User: The target is a tetratricopeptide repeat (TPR) protein from Nocardiopsis algeriensis, possibly just one domain of it: MAWTNLGTALQQLRRFDEAIDAHTRAQQTFHQVGDAHREAMAWLGLGLDHANAGAREEAVKALSQAVPLFEVSGDDHTAAAVRDLIAQIQGNPD

The starting minibinder is: MSKEEEYDALAEEAAELAEELEELKEEKEEADDEDKEEIEKAILKVIDEIFDTDLKMLKVIVS

This is the structural model for those sequences.
């Protein structure tokens, strides 16, 4: 199912690339400064970007990076929520 | 509100926050050194708000 706002499909594809670039830069910055919770949120943003682009495996890989960072920063509630999101994306085998 | 309407509202909020973030980055670049720290705090607050909308949008997509 496609989710769109204010744009054509071509503009949406360009926005995905820009979002991935921005979240990647954020992830690297917060990694370098040792801010585990914001790094986890940046990985989550990358998961969203890949999910929007239909790149299911890449979304799972990004979200899997976020989980241990949420745990190490003390946000076990969000870590559990992200684990549930990963399970939903990998699919109902149906 | 439908899932499509909820996602679109969140995406619009994220786009507005992204515009605010760019304005703050420009403001920081032009600011005197003594003002940069306060602008950086505002930048981080906007980044946190964008991250919160990311989580909400992801929950909508997979639900």
């Amino acid at each position: 199912m496609a989710w769109t706002n204010l744009g054509t499909a071509l503009q949406q594809l360009r926005r995905f690339d820009e979002a991935i670039d921005a979240h990647t830069r954020a992830q690297q910055t917060f990694h370098q400064v040792g801010d585990a919770h914001r790094e986890a949120m940046a990985w989550l943003g990358l998961g969203l970007d890949h999910a929007n682009a239909g790149a299911r495996e890449e979304a799972v890989k990004a979200l899997s990076q976020a989980v241990p960072l949420f745990e190490v920063s003390g946000d076990d509630h969000t870590a559990a929520a992200v684990r549930d999101l990963i399970a939903q994306i990998q699919g109902n085998p149906d | 509100m439908s899932k499509e309407e909820e996602y679109d509202a969140l995406a619009e909020e994220a786009a507005e926050l992204a515009e605010e973030l760019e304005e703050l980055k420009e403001e920081k670049e032009e600011a005197d050194d003594e003002d940069k720290e306060e602008i950086e705090k505002a930048i981080l607050k906007v980044i946190d708000e964008i991250f919160d909308t990311d989580l909400k949008m992801l929950k909508v997509i997979v639900s």

Where do they meet?

Model: All structures and binding outcomes here are computed predictions, not measurements. The binder's second helix lies across the target's helices. At one end, binder L44, I47 and F51 gather around target F30, with F51 also touching target R38, M41 and A42, while binder D48 forms a salt bridge with R38. Binder D54 hydrogen-bonds to target H23, and binder L58 and V62 cover a hydrophobic patch around target L85. From the first helix, binder Y7 hydrogen-bonds to target N52.

User: What happens with binder mutations E to M at position 4 and K to N at position 59?

Model: Predicted binding is about the same, so the starting design remains the incumbent. Position 4 has no lasting contact either way. N59 gives up the lysine's contact with target L85, while a shifted pose pairs binder E12 with target R15, perhaps compensating.

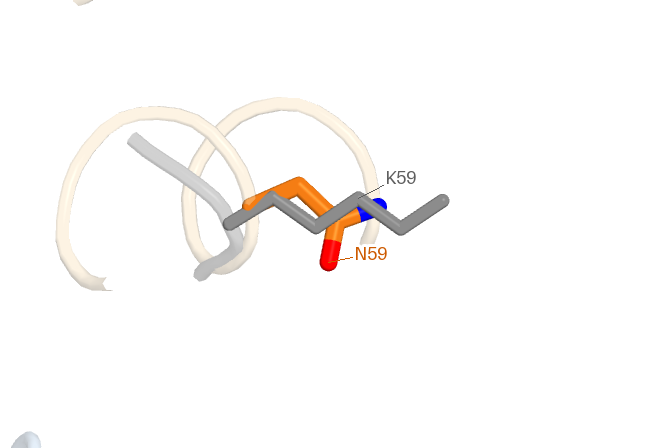
K to N at position 59, with the old side chain in gray overlaid on the new in orange; target residues, blue in close-ups, are too distant to appear. In every panel, a dashed line is a polar contact in that particular model; the discussion ignores those that don't recur across predictions.

User: And Y to F at position 7, I to A at 47, F to M at 51 and D to S at 54?

Model: This variant is predicted to bind far worse. Binder F7 lacks the hydroxyl and loses the hydrogen bond to target N52, and S54 touches target H23 without bonding to it. The smaller A47 and M51 still reach target F30 in an altered pose. No single mutation can be blamed.

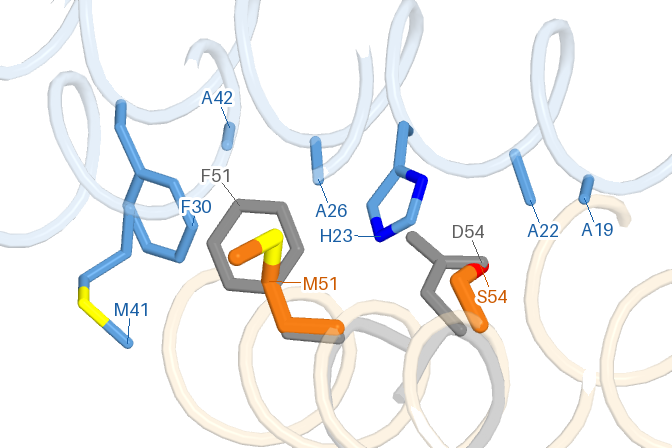
F to M at position 51 and D to S at 54, overlaid on the new pose near target H23, F30 and M41.

User: What about F to V at position 51 with M to Q at 57?

Model: Predicted binding is much worse. Binder Q57 still meets target L48, but V51 leaves target F30, R38 and A42, touching M41 and T78 as the binder moves. Valine may be too small to fill the ring's place.

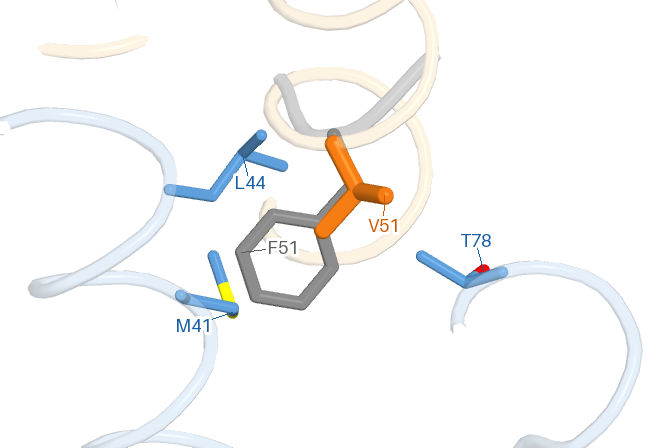
F to V at position 51, overlaid on the new pose beside target M41, L44 and T78.

User: How does E to S at position 4 with V to Y at 62 fare?

Model: The pair is predicted to bind far worse. Position 4 stays off the interface. Binder Y62 keeps valine's contacts with target L85 and I89 and adds A51, but binder I47 and F51 come away from target F30. A bulky ring at one end may dislodge the other.

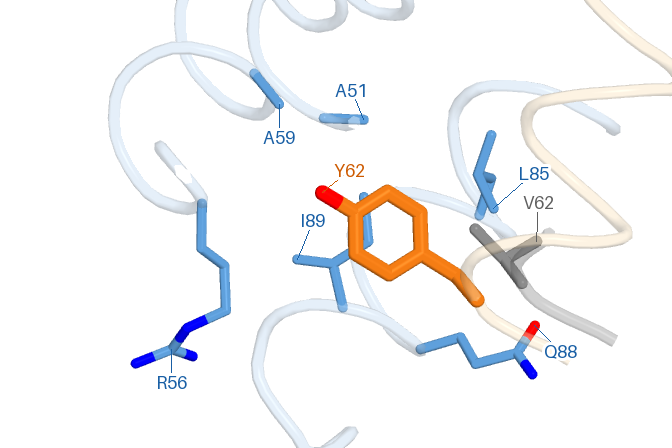
V to Y at position 62, among target A51, L85, Q88 and I89.

User: And E to D at position 4 with F to M at 51?

Model: Binding is predicted to be far worse. Binder D4 only grazes target R14. M51 exchanges target F30, R38 and A42 for H37, F70 and T78 as the pose changes. Each round replacing F51 has gone badly, suggesting that its ring anchors the helix, though none changes it alone.

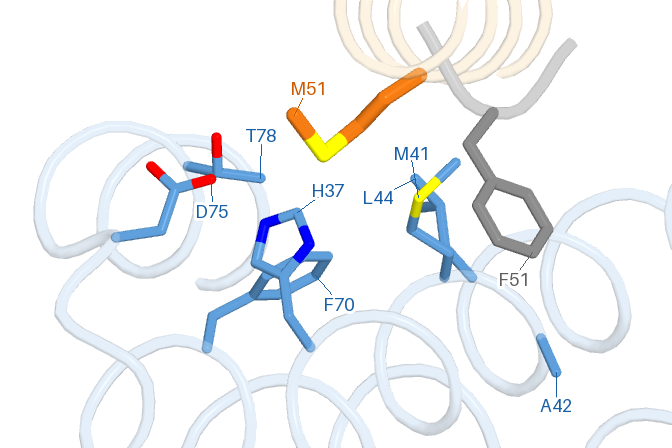
F to M at position 51, near target H37, M41, F70 and T78.

User: What does D to E at position 48 do?

Model: It is predicted to bind far worse. Binder D48 pairs with target R38, whereas the variant cannot be placed reliably, leaving its contacts unknown. Glutamate keeps the charge but adds a carbon, so length may matter.

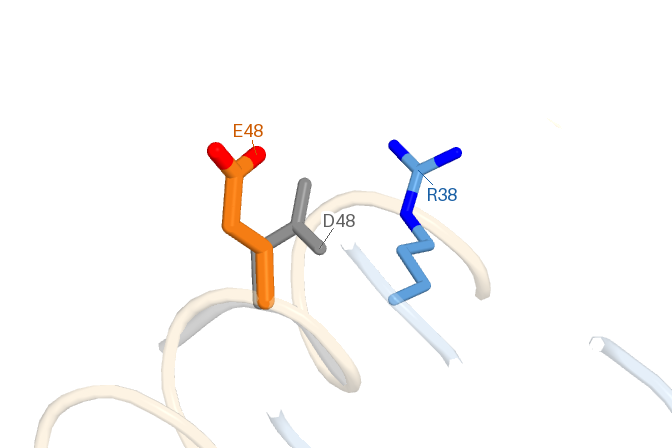
D to E at position 48, with the variant superimposed on the earlier pose beside target R38.

User: And I to E at position 47?

Model: This too is predicted to bind much worse. The isoleucine rests against target F30, while the glutamate touches target M41 and pairs with R38. Binder D48 loses that salt bridge, and binder L44 loses its contacts. The new acid plausibly competes for the arginine and pulls the helix out of place.

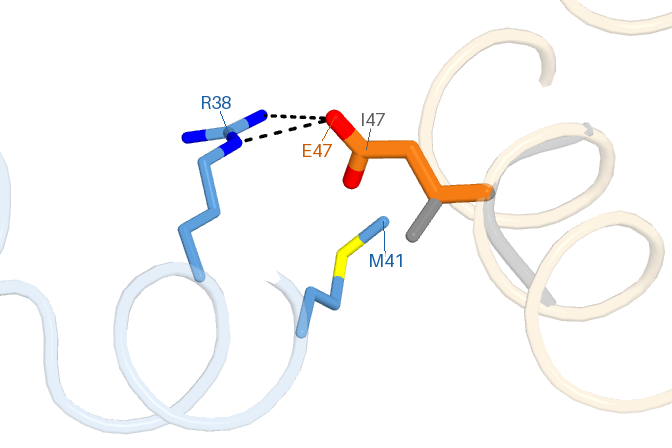
I to E at position 47, overlaid on the new pose with target R38 and M41.

User: What about V to Y at position 60 and S to F at 63?

Model: Together they make predicted binding far worse. Neither ring settles against the target, and the serine's faint contact with target Q88 disappears. The pose moves and binder L58 leaves target L48, but the contacts do not explain so large a drop.

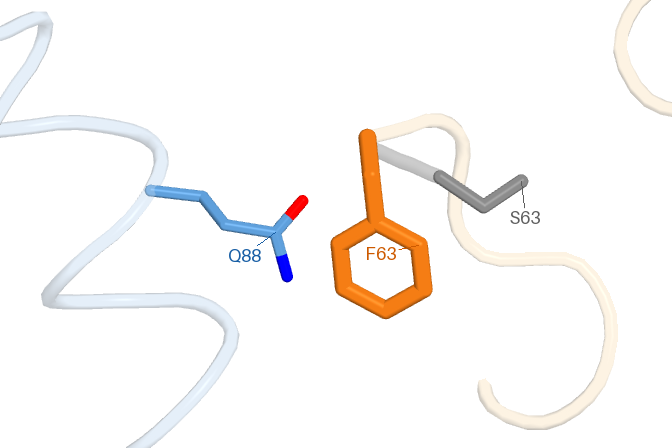
S to F at position 63, with target Q88.

User: And K to I at position 3 with D to S at 8?

Model: The variant is predicted to bind about as well as the incumbent, which stays. Although the pose adjusts, neither position holds a target contact before or after, which may explain the tolerance.

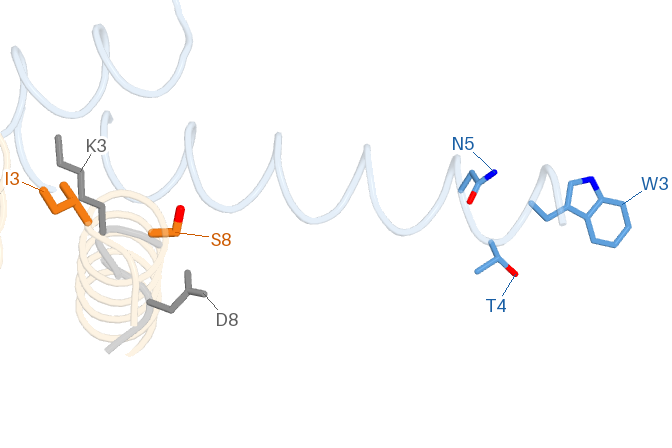
K to I at position 3 and D to S at 8, with target W3, T4 and N5.

User: What comes of A to K at position 11, K to Y at 25, L to K at 55 and M to Q at 57?

Model: This design is predicted to bind better and becomes the incumbent, carrying all four forward. Previously uninvolved positions join the interface in a shifted pose: binder K11 meets target N52, and Y25 lies against target R25. Binder K55 trades the leucine's contact with target L44 for M41, T78 and a salt bridge to D75, while Q57 retains target L48. Broader use of the first helix may help, but no mutation is isolated.

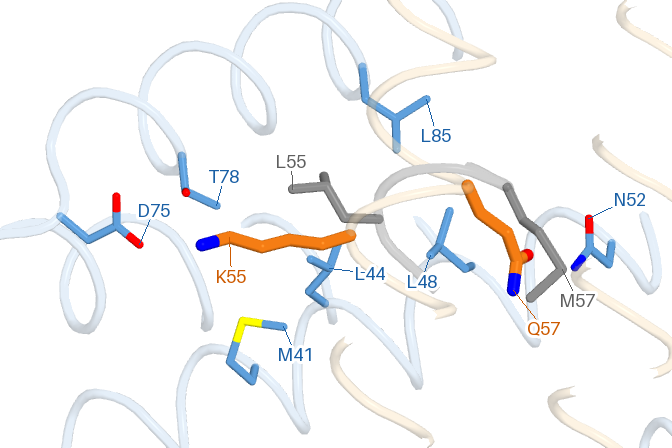
L to K at position 55 and M to Q at 57, with target M41, L48, D75 and T78.

User: How about L to I at position 21?

Model: Predicted binding hardly changes, and leucine is retained. Isoleucine touches target A22 more lightly, suggesting that a snug fit there is not essential.

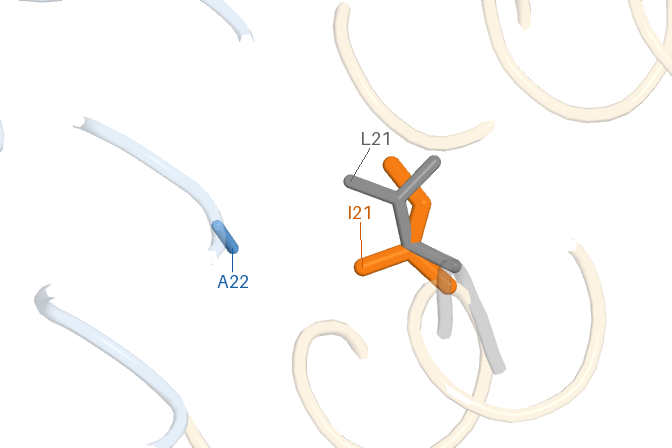
L to I at position 21, beside target A22.

User: And K to D at position 59?

Model: With aspartate the design is predicted to bind better, so D59 joins the incumbent. Neither residue holds a target contact in this pose. Binder F51 gains target A26, while binder K55 loses target M41 and the D75 salt bridge. The charge reversal may act indirectly; the contacts offer no clear explanation.

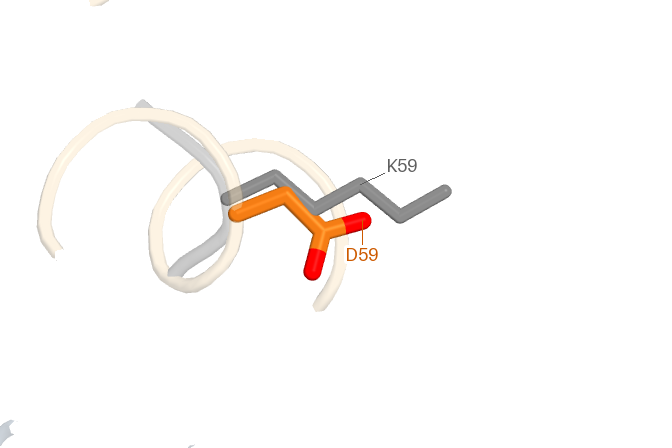
K to D at position 59, with no target residue near enough to show.

User: What about I to V at position 47 and V to Q at 62?

Model: The pair is predicted to bind neither better nor worse, and is not kept. Binder V47 preserves the hydrophobic contact with target F30. Q62 only skims target D84 and L85, where valine sits closer, while binder Q57 gains a hydrogen bond to target N52, possibly offsetting that.

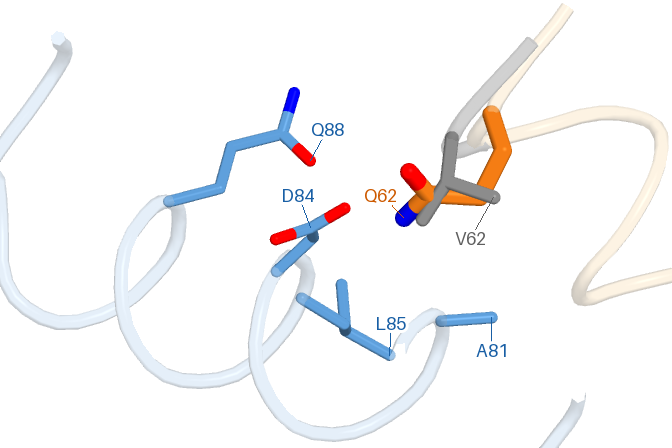
V to Q at position 62, near target A81, D84, L85 and Q88.

User: And K to E at position 45 with I to L at 61?

Model: The result is predicted to bind better, and both enter the incumbent. Position 45 remains out of contact. Binder L61, like isoleucine, touches target L85 and makes a backbone hydrogen bond to target Q88, while binder K11 loses target N52. Leucine's greater helix preference or the charge reversal might contribute, but the contacts do not settle it.

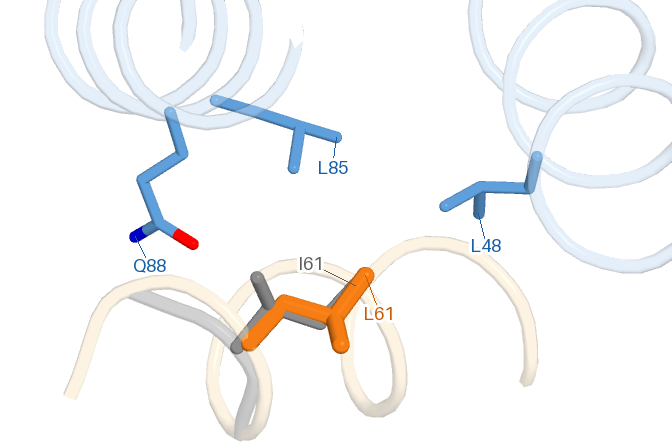
I to L at position 61, with target L48, L85 and Q88.

User: What does D to K at position 54 do?

Model: Lysine makes predicted binding far worse, so aspartate stays. Binder K54 gains a salt bridge to target D49 but loses the hydrogen bond to target H23, and binder E12 and A15 part from target R15. The short acid apparently fits here in a way the new charge pair cannot replace.

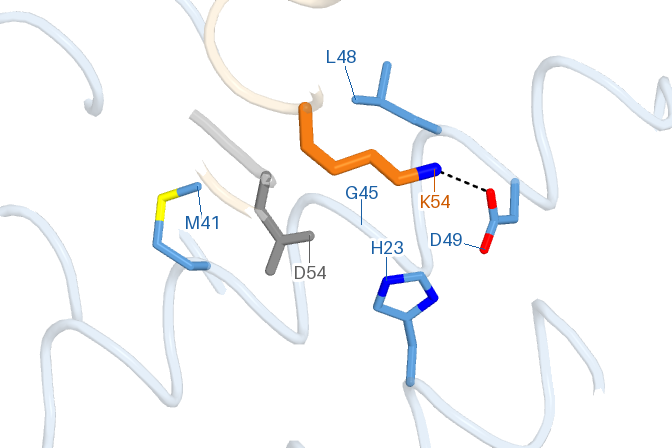
D to K at position 54, among target H23, G45, L48 and D49.

User: And Y to F at position 25?

Model: That variant is predicted to bind worse, so tyrosine stays. Both rings lie against target R25. The hydroxyl may suit the polar surroundings of the arginine, though no hydrogen bond appears to account for the difference.

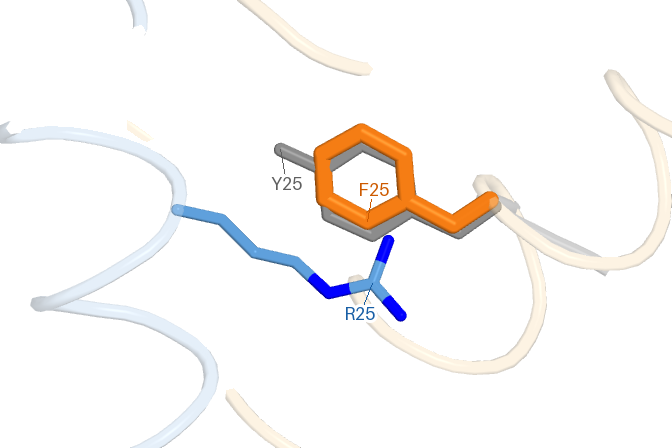
Y to F at position 25, against target R25.

User: Which design is best overall, and what does this target want?

Model: The best carries K11, Y25, E45, K55, Q57, D59 and L61, and is predicted to bind far better than the start: MSKEEEYDALKEEAAELAEELEELYEEKEEADDEDKEEIEKAILEVIDEIFDTDKKQLDVLVS

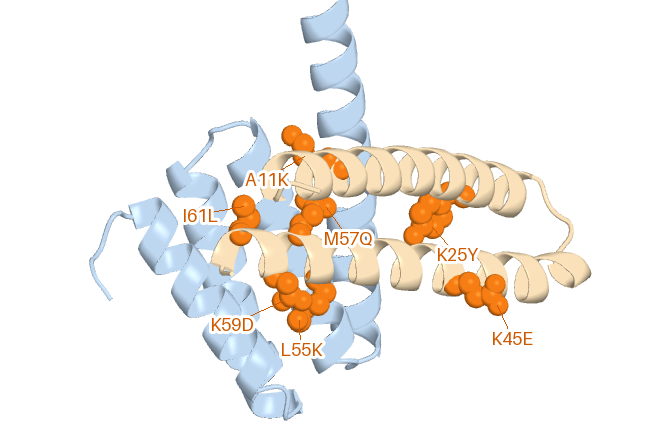
The final complex, with the target pale blue, the binder pale orange and side chains changed from the start as orange spheres.

The predictions favor a second helix with aromatic F51 among target A26, F30, R38, M41 and A42, supported by hydrophobic binder residues at 44 and 47. They favor short acids at binder positions 48 and 54, facing target R38 and H23 respectively, and aliphatic side chains at 58, 61 and 62 around target L85, although glutamine appears tolerable at 62. On the first helix, they favor tyrosine over phenylalanine at 25, in a pose where binder Y7 bonds to target N52 and binder E12 pairs with target R15.

They argue against an acid at binder position 47, a longer acid at 48 and lysine at 54. Less certainly, because those mutations come in combinations, they also disfavor replacing F51 with methionine or valine, and adding bulky aromatic rings near the binder's C terminus.